The target is adenosylcobinamide kinase from Peribacillus deserti.

Target sequence: MDLQLIIGGAYSGKRKYVRDRYLNYHLISAYNHDSIDEALSINKPVVVLEGFEQWIQEELSRKGSKEIRDLFAGYLHELLKMEREENIQVYLLMLEIGRGIVPVEERDRKWRDITGWVQQDAQNLCESVYYSWHGLVKKMK

Starting nanobody, numbered sequentially along the chain: EVQLVESGGGLVQAGGSLRLSCVASGITLDNSASAWYRQPPGNERDWVATIIRSTTTYADSVKGRFTVSRDNAKNTLYLQMNSLEPEDTATYYCWDNNRNIWGQGTLVTVSS

All structures and outcomes here are computed, and none has been checked by experiment.

## Trial 1: Asn31Asp, Ser54Asn

The starting nanobody is the first template. Its Asn31, in CDR1, grazes target Asp37 and Leu40, while Ser54, in CDR2, brushes target Glu78 and Lys81. The variant is far inferior by the score and has no reliable pose. A new negative charge near target Asp37 may be unwelcome, but the two substitutions cannot be judged separately.

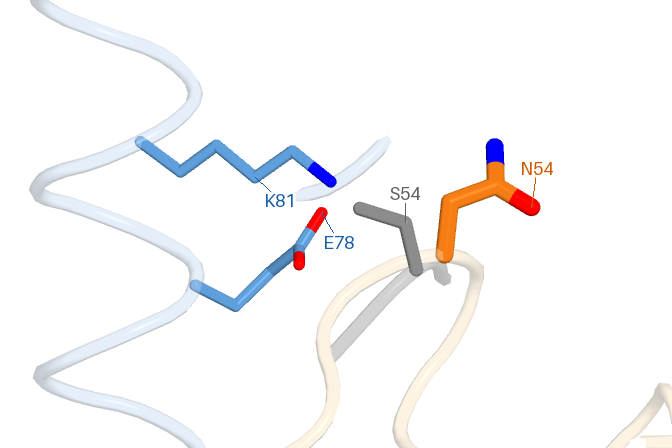
Ser54Asn beside target Glu78 and Lys81, with the old side chain in gray, the new in orange and target residues in blue. Only one of the repeated predictions is pictured each time, with dashes for its possible hydrogen bonds; the description keeps to bonds found in a majority of the models.

## Trial 2: Ser32Glu, Ile52Thr

Binder Ser32 hydrogen-bonds to target Asp37, and Ile52 in CDR2 rests against target Leu40, Gly74, Tyr75 and Glu78. Predicted affinity is much lower, and the nanobody cannot be placed with confidence. Threonine offers less nonpolar surface to a largely hydrophobic patch, and glutamate could repel the target's aspartate.

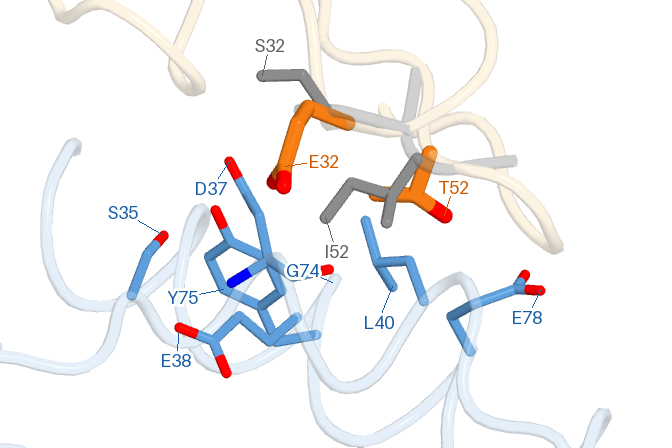
Ile52Thr and Ser32Glu overlaid on the template pose, near target Asp37, Leu40, Tyr75 and Glu78.

## Trial 3: Asn31Ser, Ala33Leu

Asn31 sits at the edge of the interface, and its CDR1 neighbor Ala33 lies against target Tyr75. The pair is expected to hurt badly, leaving the binding mode uncertain. Leucine may be too long for the space beside the target's ring, though the serine could also contribute.

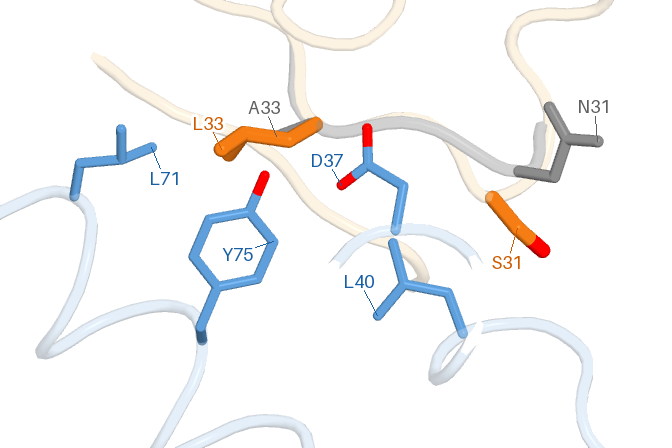
Ala33Leu and Asn31Ser overlaid on the template pose, with target Asp37, Leu40, Leu71 and Tyr75.

## Trial 4: Ser32Arg, Arg53His, Asn97Leu

Ser32 bonds to target Asp37, and Asn97 in CDR3 to target Asp37 and Tyr75. Arg53 in CDR2 forms salt bridges with target Glu78 and Glu86, hydrogen-bonds to the Leu40 backbone, and lies along Leu40, Glu78 and Met82. The modelled interface deteriorates sharply, with no dependable pose. Histidine lacks arginine's reach and steady charge, and leucine's side chain cannot hydrogen-bond, so several polar links are probably lost together.

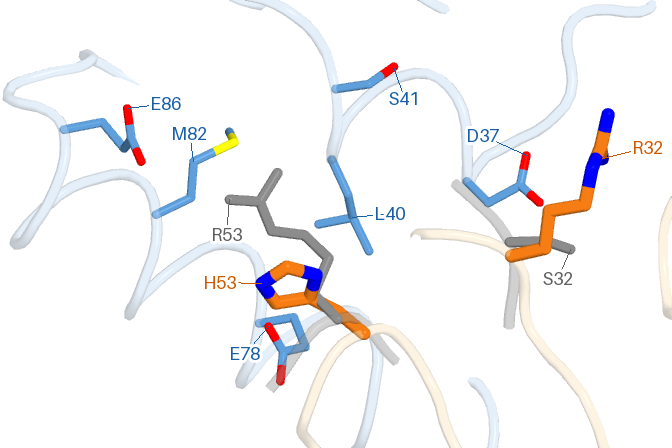
Arg53His and Ser32Arg with target Asp37, Leu40, Glu78, Met82 and Glu86.

## Trial 5: Ile52Arg, Thr55Gly

Ile52 covers the patch around target Leu40 and Tyr75, while Thr55 in CDR2 hydrogen-bonds to target Glu78 through both backbone and side chain. This variant underperforms heavily in silico and does not dock convincingly. Arginine would push a charge into a nonpolar contact, and glycine removes a hydroxyl and may loosen the loop.

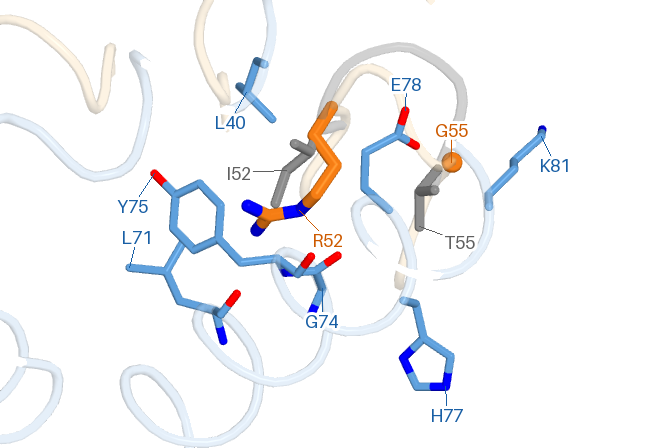
Ile52Arg and Thr55Gly overlaid on the template pose, near target Leu40, Tyr75, His77 and Glu78.

## Trial 6: Ala33Leu, Arg53Ile

Ala33 touches target Tyr75, and Arg53 pairs with target Glu78 and Glu86. Predicted affinity is far lower, and no trustworthy complex emerges. Isoleucine cannot form salt bridges, and leucine may again crowd the tyrosine. Both variants carrying Ala33Leu fare poorly, but neither isolates it.

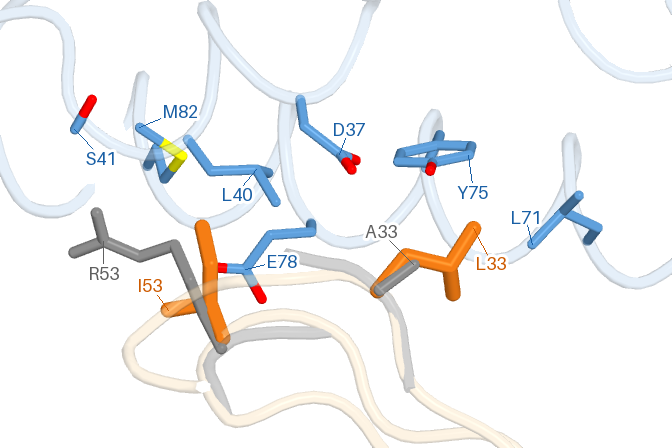
Arg53Ile and Ala33Leu overlaid on the template pose, with target Leu40, Tyr75, Glu78 and Met82.

## Trial 7: Trp95Val, Asn97Tyr

In CDR3, Trp95 leans on target Lys63, and Asn97 hydrogen-bonds to target Asp37 and Tyr75. The result is inferior by the score, so the template stays.

Val95 has no consistent partner. Tyr97 lies against target Lys63 and Leu71 and hydrogen-bonds to Glu67. Binder Ile52 trades target Leu40 for Leu71, Thr57 gains target Asp70, and Arg53 leaves target Met82. The tyrosine seems to take over part of the tryptophan's role, at the cost of the asparagine's bonds.

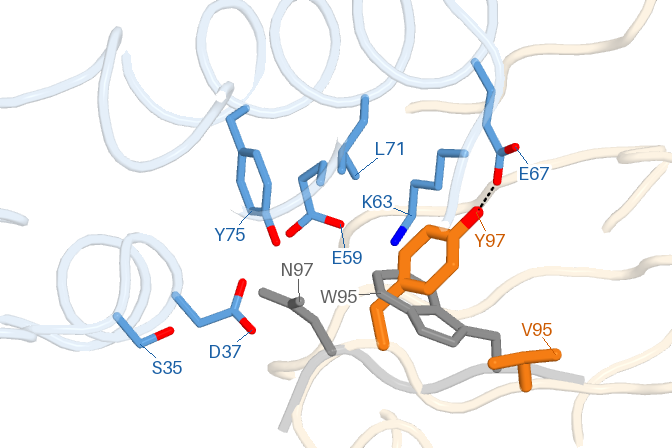
Asn97Tyr and Trp95Val among target Asp37, Lys63, Glu67, Leu71 and Tyr75.

## Trial 8: Ser32Gly, Ser54Thr, Asn97Arg

Ser32 and Asn97 both bond to target Asp37, Asn97 also to target Tyr75, and Ser54 only skims target Glu78 and Lys81. Together the substitutions are expected to hurt greatly, and the pose becomes unreliable. Arginine may be too long for the site at 97 despite its acidic surroundings. The result says little about the two smaller changes individually.

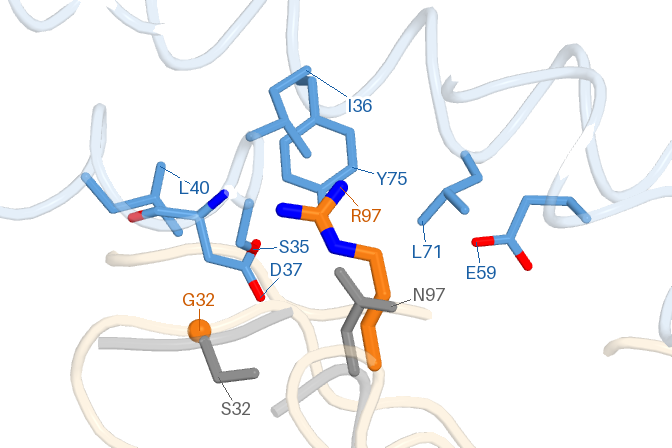
Asn97Arg and Ser32Gly overlaid on the template pose, near target Asp37, Glu59 and Tyr75.

## Trial 9: Ser32Phe, Ile52His, Ser54Lys

Ser32 contacts target Asp37, Ile52 sits over target Leu40, Gly74 and Tyr75, and Ser54 lies near target Glu78 and Lys81. By the score the variant is much inferior, without a credible binding mode. A flat, polar histidine is probably a poor stand-in for isoleucine, and the new lysine could repel target Lys81.

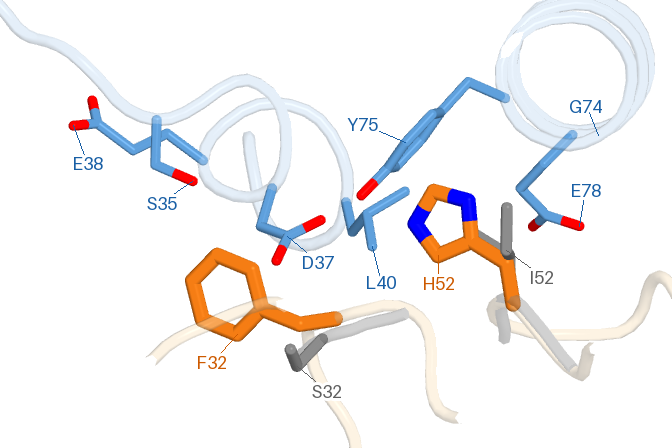
Ile52His and Ser32Phe overlaid on the template pose, with target Asp37, Leu40, Gly74 and Tyr75.

## Trial 10: Asn31Val, Asn97Asp

Asn31 makes only glancing contact with target Asp37 and Leu40, whereas Asn97 hydrogen-bonds to target Asp37 and Tyr75. The modelled interface deteriorates severely, and its geometry is uncertain. Aspartate keeps asparagine's shape but replaces a hydrogen-bond donor with a negative charge, a likely mismatch beside target Asp37 and Glu59.

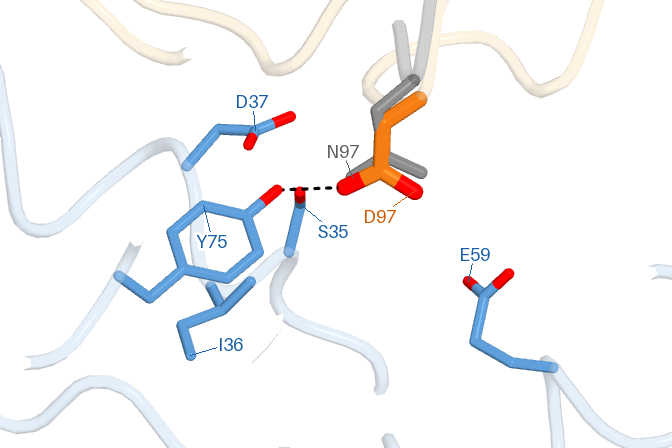
Asn97Asp with target Ser35, Asp37, Glu59 and Tyr75.

## Trial 11: Ile52Lys, Asn100Ser

Ile52 fits against target Leu40, Gly74, Tyr75 and Glu78. Asn100 in CDR3 touches and hydrogen-bonds to target Arg62. The pair underperforms by a wide margin in silico, yielding no firm pose. Serine may fall short of the target's arginine. Lysine is another polar replacement at 52, which suggests that this spot needs a hydrophobic side chain.

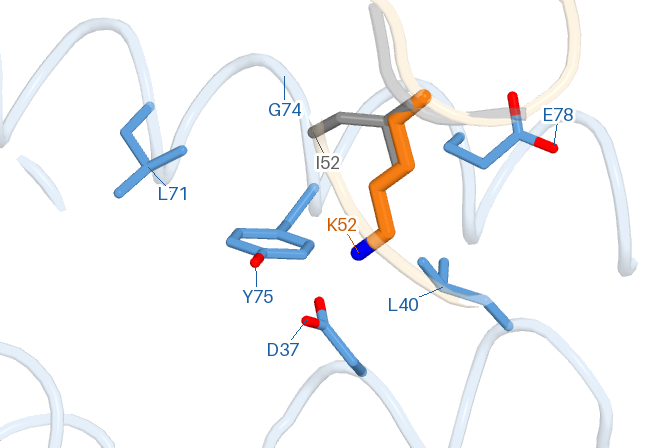
Ile52Lys overlaid on the template pose, near target Leu40, Leu71, Gly74, Tyr75 and Glu78.

## Trial 12: Ser32Thr, Thr50Ile, Asn97Trp

Ser32 bonds to target Asp37, Thr50 in CDR2 just reaches target Leu71, and Asn97 links to target Asp37 and Tyr75. Predicted affinity is substantially lower, and the nanobody's position is unresolved. Tryptophan is the largest change and may not fit the site at 97, but there are no contacts to confirm this.

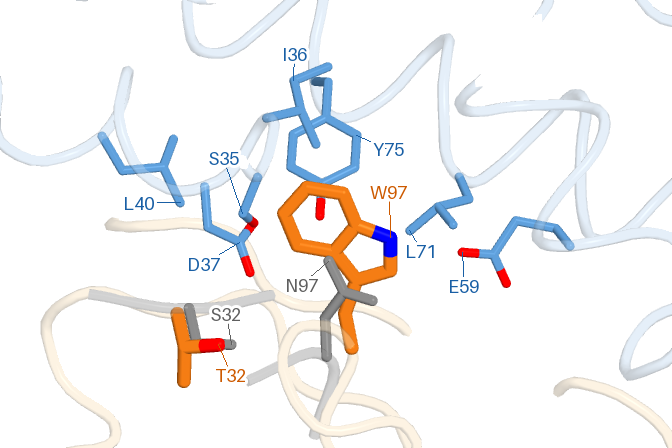
Asn97Trp and Ser32Thr overlaid on the template pose, with target Asp37, Glu59, Leu71 and Tyr75.

## Trial 13: Ser32Leu, Arg53Tyr, Asn100Tyr

Ser32 hydrogen-bonds to target Asp37 and Asn100 to target Arg62, while Arg53 bridges target Glu78 and Glu86. The combination is expected to hurt considerably and gives no well-defined complex. As with histidine and isoleucine at 53, losing the positive charge next to the target's glutamates is a plausible cause.

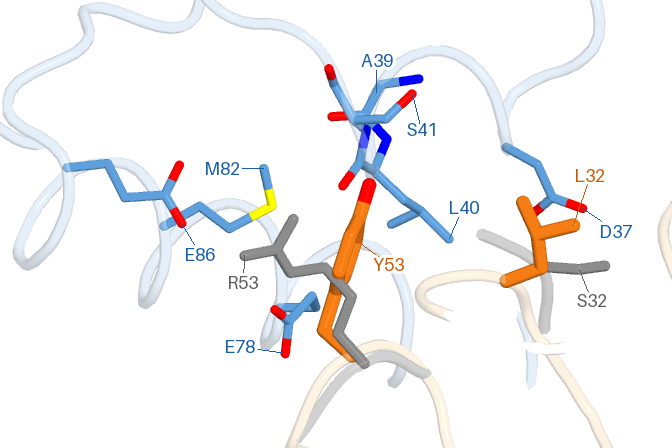
Arg53Tyr and Ser32Leu overlaid on the template pose, near target Asp37, Leu40, Glu78 and Glu86.

## Trial 14: Ser32Ile, Ser54Thr

Ser32 hydrogen-bonds to target Asp37, and Ser54 makes faint contact with target Glu78 and Lys81. The variant is superior by the score and becomes the template.

Thr54 hydrogen-bonds to target Glu78 and Lys81, with a backbone bond to Glu78 as well. Ile32 only brushes target Asp37 and Leu40, but the backbone of binder Ala33 now bonds to that aspartate. Binder Ile52 gains target Leu71 and Thr57 gains target Asp70, while Trp47 loses target Asp70 and Asn97 loses target Asp37.

Threonine's branching may hold its hydroxyl in a useful orientation, and the Ser32 bond appears dispensable. Ser54Thr also featured in trial 8, so its companions evidently matter.

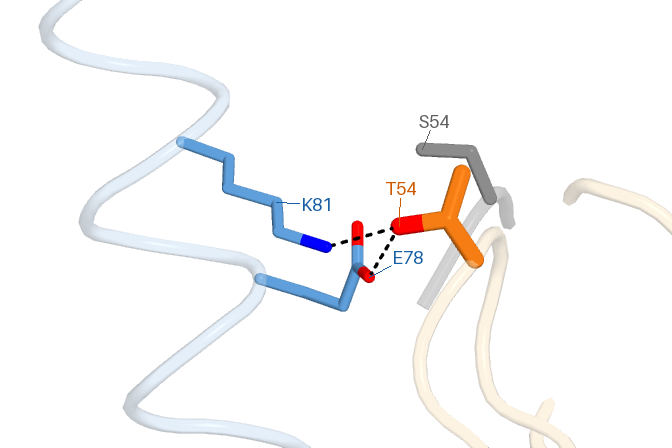
Ser54Thr with target Glu78 and Lys81.

## Trial 15: Ala33Val, Asn97His

In the new template, Ala33 rests on target Tyr75 and bonds through its backbone to target Asp37. Asn97 now hydrogen-bonds to target Lys63 and, through a backbone bond, to target Arg62. The modelled interface improves, and both substitutions are carried forward.

His97 hydrogen-bonds to target Asp37, Glu59 and Tyr75. Val33 keeps the tyrosine contact without the backbone bond. Binder Asn98 gains a backbone bond to target Asp37, framework Tyr37 packs against target Glu67, and framework Asp60 forms a salt bridge with target Lys66. Binder Ile52 leaves target Glu78, and an unfavorable approach between binder Asp96 and target Asp37 disappears.

Histidine's compact ring can donate and accept hydrogen bonds, which probably suits this acidic site. Valine may fit where the longer leucine would not.

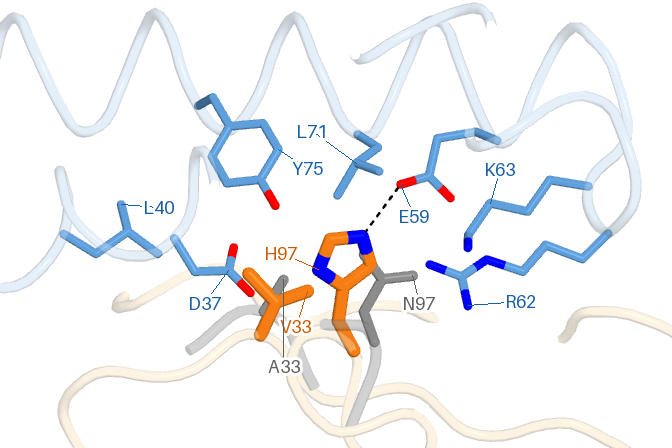
Asn97His and Ala33Val with target Asp37, Glu59, Arg62, Lys63 and Tyr75.

## Trial 16: Asn31Leu, Thr54Pro, Thr57Ser

Asn31 now touches target Ser41, Thr54 bonds to target Glu78 and Lys81, and Thr57 in CDR2 rests on target Asp70. Predicted affinity is far lower, with no secure pose, and the template is retained. Proline has neither a hydroxyl nor a backbone NH, so it probably breaks the bonds at 54 and may distort the loop.

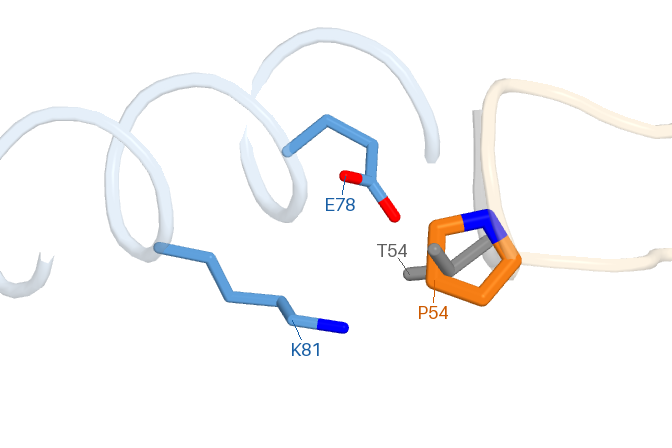
Thr54Pro beside target Glu78 and Lys81.

## Trial 17: Asp30Lys, Ile32Gly, Thr57Val

Asp30 and Ile32 in CDR1 have no persistent contact with the target, and Thr57 lies against target Asp70. The variant outperforms the template in silico and replaces it.

Lys30 and Gly32 likewise have no stable partners, Val57 keeps the contact with target Asp70, and binder His97 now also packs against target Asp37. These contacts do not clearly explain the gain. Lysine might complement the acidic surface from a distance, or glycine might relax the loop.

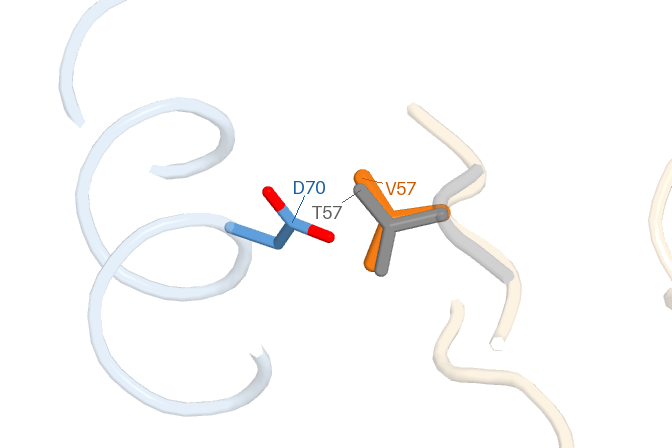
Thr57Val against target Asp70.

## The resulting design

The best design overall comes from trial 17. It is far superior to the start by the score, and its interface is predicted with confidence. It carries Asp30Lys, Ser32Gly, Ala33Val, Ser54Thr, Thr57Val and Asn97His.

Final sequence: EVQLVESGGGLVQAGGSLRLSCVASGITLKNGVSAWYRQPPGNERDWVATIIRTTTVYADSVKGRFTVSRDNAKNTLYLQMNSLEPEDTATYYCWDHNRNIWGQGTLVTVSS

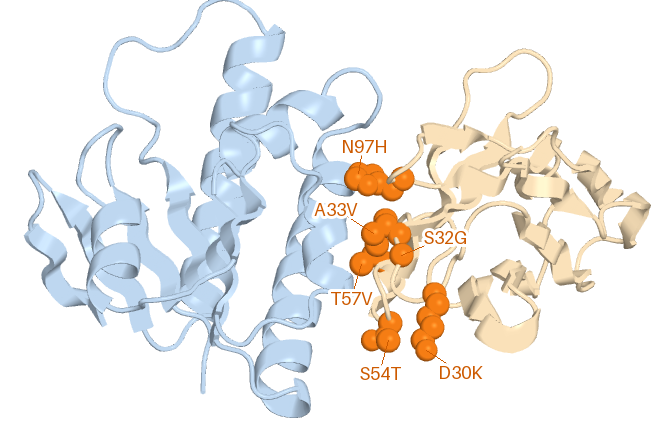
The final complex, with the target in pale blue, the binder in pale orange and side chains that differ from the start as orange spheres.

## What the target wants

In CDR2, the predictions favor a hydrophobic Ile52 against target Leu40, Leu71, Gly74 and Tyr75, and a long, positive Arg53 reaching target Glu78 and Glu86. Threonines at 54 and 55 supply hydrogen bonds to target Glu78, with Thr54 also reaching Lys81.

Around target Asp37 and Tyr75, they favor a small nonpolar residue at binder position 33 and a compact hydrogen-bonding histidine at 97, supported by Asn98. Binder Trp95 and Asn100 engage the target's Arg62–Lys63 loop, while framework Tyr37, Trp47 and Asp60 meet target Glu67, Asp70 and Lys66. Position 32 needs no side-chain contact.

The predictions argue against polar residues at 52, losing Arg53, leucine at 33, proline at 54, and bulky, acidic or purely nonpolar residues at 97. Every variant that replaces Asn31 also fares poorly. Because substitutions always come in groups, each of these preferences remains an inference.